Mutating a minibinder against a hookworm SCP-like protein

A tyrosine on a strand, with a second tyrosine two positions before it, was the most distinctive residue of this site on the SCP-like protein of Ancylostoma caninum. All structures and binding verdicts here came from calculation, with no experiment behind them.

Target sequence: MLSKVVILFLCVGNSLAKGISCDGGTLTRAVRLEIIKQHRLQSHILKWDCELEKKAASAFDKLDDGEVDTDKIKIDSRHVNDYTYLSHGDMKTDVEGALYYWSKKQDLKSYENMIDPKNQNIGCAYKFVEPMGHLVCIYV

Starting binder, 82 residues: SKARQLYVHADVVLEKADKLAGTETKGKVVEAKAKLAEAEALIKEAEANGGDKDLYKQANKLLLQVMTLIRQVIDIEAALNN

Backbone model:
Amino acid sequence: MLSKVVILFLCVGNSLAKGISCDGGTLTRAVRLEIIKQHRLQSHILKWDCELEKKAASAFDKLDDGEVDTDKIKIDSRHVNDYTYLSHGDMKTDVEGALYYWSKKQDLKSYENMIDPKNQNIGCAYKFVEPMGHLVCIYV
Amino acid sequence: SKARQLYVHADVVLEKADKLAGTETKGKVVEAKAKLAEAEALIKEAEANGGDKDLYKQANKLLLQVMTLIRQVIDIEAALNN
């Protein structure tokens, strides 16, 4: 009985840990965990997808020209959330601000992506270009 | 649109910067307000012309300039209060 409970708990923990570890990318493991946690607070369980994270980062190829370009992602823009705001000087704080903004239905499409049960996977990328913080998330 | 979202964002933070501004920084707020109004005009024109991407790009450049001016107001006022 106890060993079955321990095994189940460890399997769940290992699956979550594997889903948020990526080679490279613009986010830390801790920030990926925060993004997943904020969706769980909305009763939406998502798996982190490192390929979606890479795709999200392609939106930043033209930031030196002052634009996030979600057309580079090659995914229907309805599945892409983006947020550009005056940076708080810290990636985690900027990411939390974006998630809060979307969760408050300030942009209905972005809120719908966070809660739509058809979305099972998420990947995000962050970039700071003075004075702005930029977050892009893809939901599939 | 992204430009409309950035405009709404800039409008909110410019209002806050305006409240912080003093003698040394109010010129930056005046400049930022002018750029914000110009950006909104471009966004309205883009929306009226089927979402003209060039007009949205021009608006975004102005909105980033607004944000840069706001950052300067905040930083200068913080230094003056220190």

The binder's first helix laid His9 against the target's Tyr83 and Tyr85, and Val13 against Tyr85. From its third helix, Leu64, Met67 and Arg71 met the target around Leu86, Pro131 and Met132. Each step was compared with the baseline, the best design up to then. Mutated residues are always the binder's, and their contact partners the target's.

Step 1 combined L6N and K57E. Leu6 had only grazed Thr84 and Met132, and Lys57 had brushed Glu67. The pair came out far behind in the prediction, with no reliable placement on the target. Losing a hydrophobic side chain or putting an acid near Glu67 could each have been responsible.

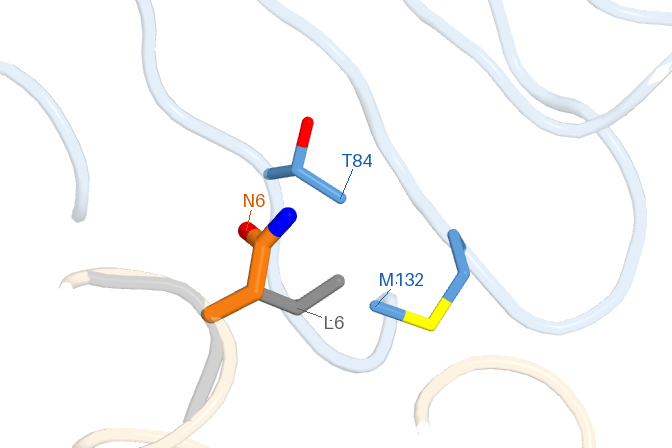
L6N overlaid on the earlier pose near Thr84 and Met132, with the old side chain gray, the new one orange and target residues blue. Dashes in these pictures mark polar contacts in a single prediction; the discussion ignores those that don't recur across predictions.

Step 2 was H9K, replacing the histidine that lay against Tyr83 and Tyr85. The ranking hardly moved, and the baseline stayed. Lysine kept both tyrosines, reached Tyr101 and hydrogen bonded to the Thr84 backbone, but Val13 lost Tyr85, so gains and losses may have cancelled.

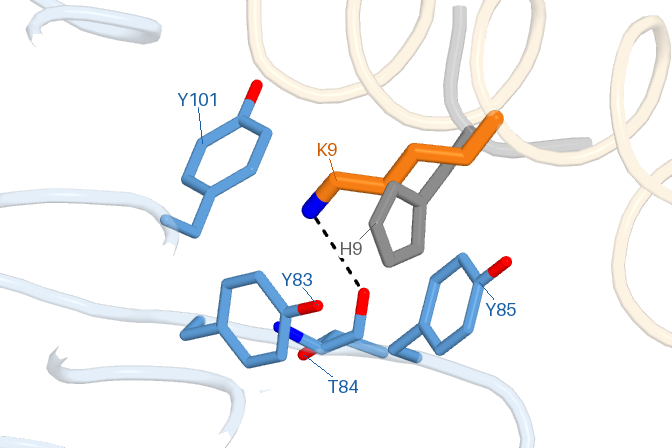
H9K with Tyr83, Thr84, Tyr85 and Tyr101.

Step 3 tried L6S alone, at the leucine skimming Thr84 and Met132. The variant was far less likely to bind, by the model, and could not be placed with confidence. Such light contacts did not explain this; perhaps leucine's bulk also helped hold the binder's helices together.

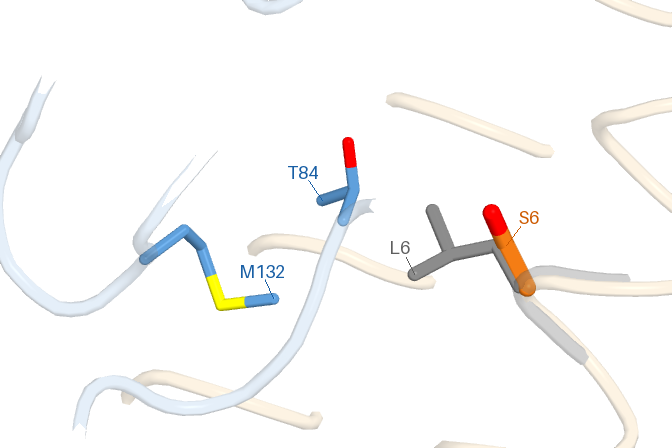
L6S overlaid on the earlier pose, near Thr84 and Met132.

Step 4 paired L6A, again beside Thr84 and Met132, with V13F, where valine had rested on Tyr85. It ranked lower, and its position on the target was uncertain. Shrinking Leu6 was a plausible cause, though the larger ring at 13 could have contributed.

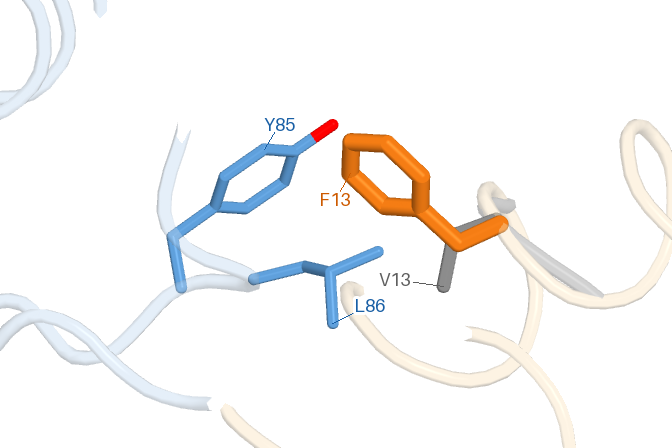
V13F overlaid on the earlier pose, near Tyr85 and Leu86.

Step 5 was H9F, exchanging the polar ring against Tyr83 and Tyr85 for a nonpolar one. It fell far behind in the prediction. No dependable binding geometry emerged, so there were no contacts to explain why.

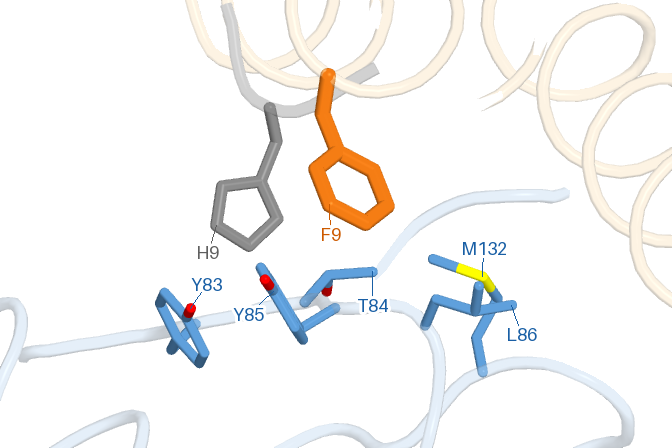
H9F with Tyr83, Thr84, Tyr85, Leu86 and Met132.

Step 6 joined H9R, at the same tyrosine contact, with K44D on the second helix, where lysine had no lasting partner. The modelled interaction got weaker. Arginine made the contacts lysine had made in step 2, Asp44 stayed clear of the target, and the binder's Lys2 gained a hydrogen bond to Thr70. None of this accounted for the drop.

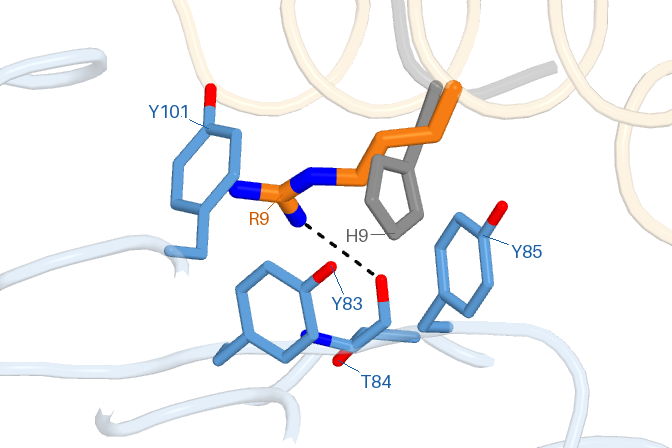
H9R with Tyr83, Thr84, Tyr85 and Tyr101.

Step 7 introduced M67F on the third helix, where methionine had leaned on Leu86 and Met132. This design was predicted to bind more tightly and became the baseline. Phenylalanine kept both partners, and Leu6 settled against Thr84. A broad, rigid ring probably covered this hydrophobic patch better than a flexible chain did.

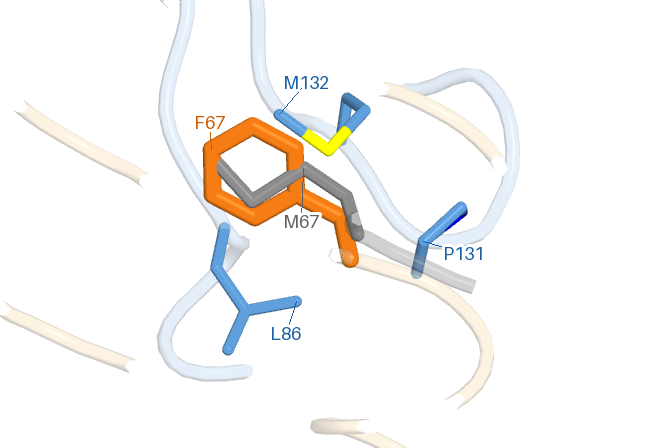
M67F with Leu86, Pro131 and Met132.

Step 8 made H9F on that baseline, in which His9 touched Tyr101 as well as Tyr83 and Tyr85. It came out ahead in the prediction and was kept. Phenylalanine contacted the same tyrosines, whose rings may have suited a nonpolar partner. The only difference from step 5 was Phe67, which perhaps steadied the binder enough for Phe9 to help. One mutation had given opposite results in two backgrounds.

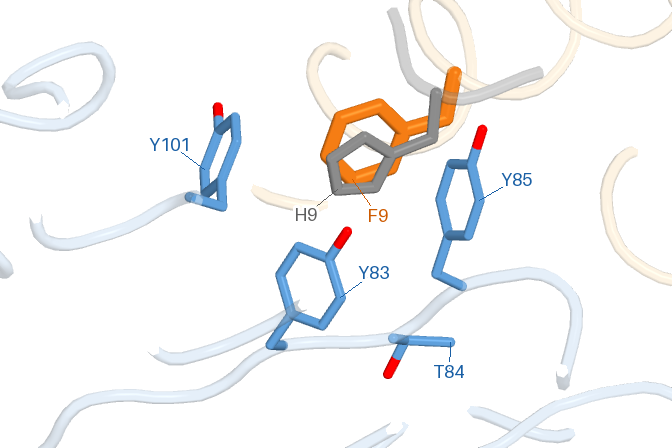
H9F with Tyr83, Thr84, Tyr85 and Tyr101.

Step 9 was Q5P, at a glutamine in passing contact with Tyr101 and Asp107. Predicted binding became much weaker. Proline had no persistent partner, although the binder's Asn60 now touched Gly66 and hydrogen bonded to its backbone. Lacking a backbone NH, proline likely disturbed the helix carrying Leu6 and Phe9.

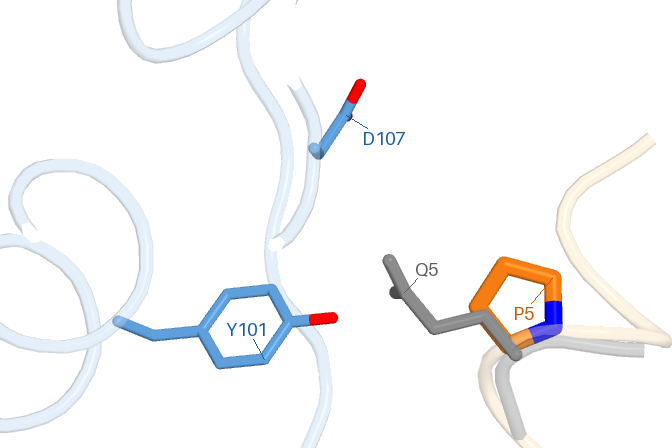
Q5P with Tyr101 and Asp107.

Step 10 brought in L64Y and F67Y. Leu64 had sat against Gly66 and Met132, and Phe67 against Leu86 and Met132. The double mutant ranked lower. Tyr67 kept its partners, while Tyr64 held only Gly66. The lost Met132 contact or hydroxyls on a greasy surface might have been the cost, but the two mutations could not be separated.

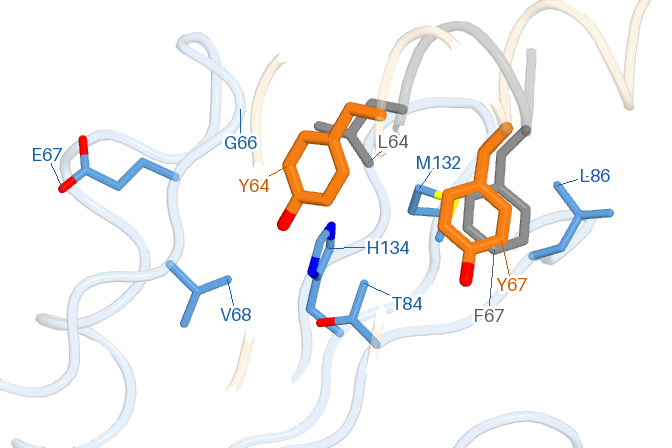
L64Y and F67Y with Gly66, Glu67, Val68, Thr84, Leu86, Met132 and His134.

Step 11 tested N60F, at an asparagine that just reached Glu67. The prediction was essentially level, so it was not adopted. The ring lay against Glu67, a charged residue that probably offered little hydrophobic reward.

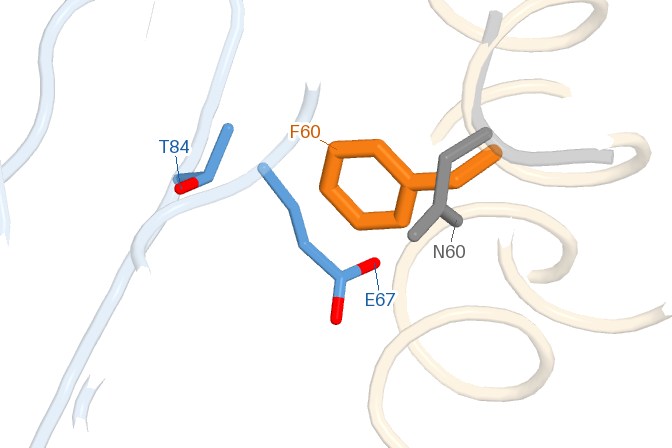
N60F with Glu67 and Thr84.

Step 12 coupled Q5K with F9H. Gln5 had skirted Tyr101 and Asp107, while Phe9 had nestled among Tyr83, Tyr85 and Tyr101. The result was less likely to bind, by the model. Lys5 formed a salt bridge with Asp107, but His9 let go of Tyr83. Since F9H undid step 8, it was the likelier cause, and the new charge pair did not make up for it.

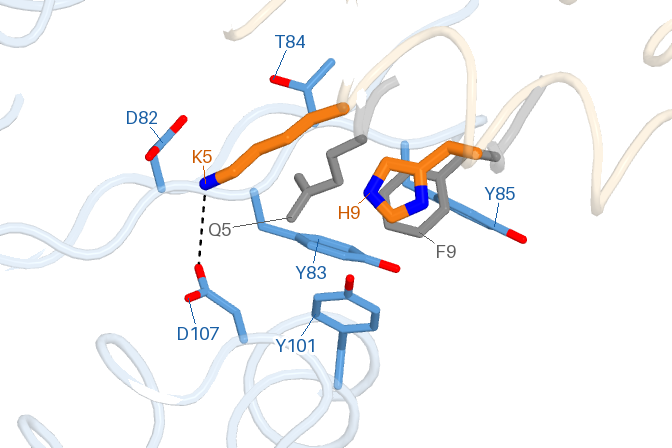
F9H and Q5K with Asp82, Tyr83, Thr84, Tyr85, Tyr101 and Asp107.

Step 13 was L6V, at a leucine whose contact with Thr84 and Met132 was faint in this comparison. The variant ranked far lower and had no trustworthy placement. Valine is hydrophobic too, but shorter and less comfortable in a helix. Together with the other substitutions here, this suggested that leucine's size and shape mattered.

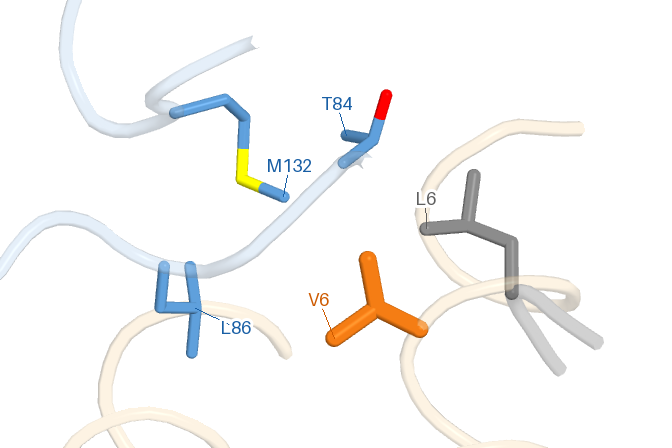
L6V overlaid on the earlier pose, near Thr84, Leu86 and Met132.

Step 14 made V13E, putting an acid where valine had touched Tyr85. The modelled interaction got stronger, and the mutation was carried forward. Glutamate still lay against Tyr85 and also hydrogen bonded to it. Tyrosine offers both a ring and a hydroxyl, and the longer polar side chain plausibly used both.

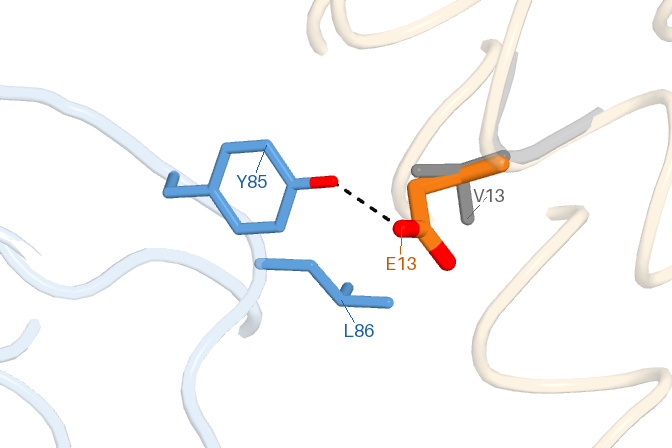
V13E with Tyr85 and Leu86.

Step 15 was N82Q, at the binder's C-terminal residue, which had no regular contact with the target. Predicted binding was about unchanged, and the baseline stood. Glutamine found no partner either. A salt bridge appeared between the binder's Lys53 and Asp71, without evident benefit.

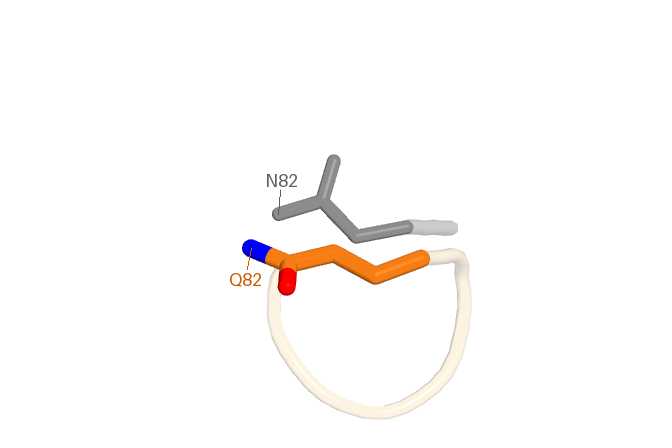
N82Q, with no target residue near enough to draw.

Step 16 combined N60F and R71K. Asn60 had lightly touched Glu67, while Arg71 had rested on Pro131 and hydrogen bonded to the Ser87 backbone. The pair came out ahead in the prediction and became the baseline. Lys71 kept Pro131 without the hydrogen bond, and Phe60 now lay on Val68 and Thr84, a less polar surface than in step 11. The binder's Lys2 gave up a salt bridge with Asp82 while gaining contact with Val68 and a hydrogen bond to Thr70, and its Lys53 paired with Asp71. The ring's new seat may have helped, but N60F alone had been neutral before V13E and R71K was never tried alone, so neither could take the credit.

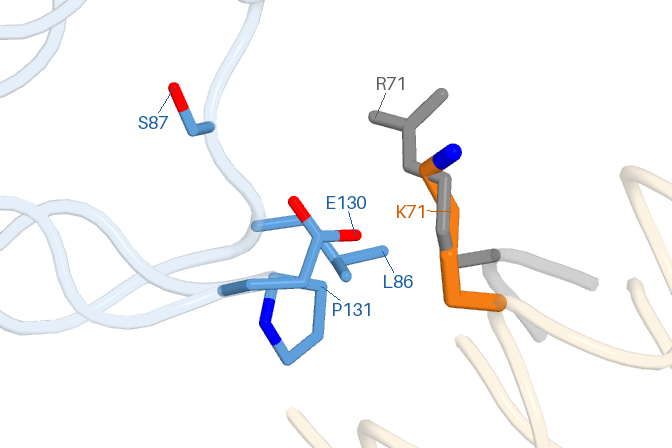
R71K with Leu86, Ser87, Glu130 and Pro131.

That design was the best overall, carrying H9F, V13E, N60F, M67F and R71K. It ranked far higher than the start, with a confidently predicted interface.

Final binder: SKARQLYVFADVELEKADKLAGTETKGKVVEAKAKLAEAEALIKEAEANGGDKDLYKQAFKLLLQVFTLIKQVIDIEAALNN

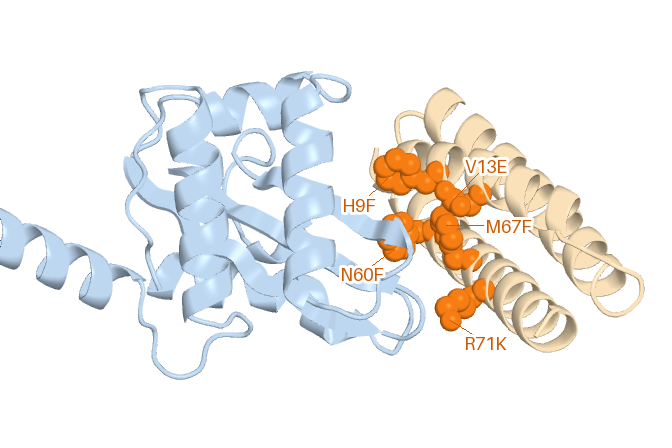
The final complex, with the target pale blue, the binder pale orange and the changed side chains as orange spheres.

For this target, the predictions favored phenylalanine at binder position 67, over the target's Leu86 and Met132, and, with that in place, another at 9 among Tyr83, Tyr85 and Tyr101. They also favored glutamate at 13, hydrogen bonded to Tyr85, and leucine at 6 beside Thr84, however modest its contact looked. Phe60 over Val68 and Thr84 and Lys71 on Pro131 were supported only as a pair. Leu64 stayed against Gly66, and at the rim the binder's Lys53 and Lys61 paired with Asp71 and Glu67, though extra salt bridges did not reliably improve the ranking. The changes to avoid, by the model, were smaller or polar residues at 6, proline at 5, and tyrosines at 64 and 67 together.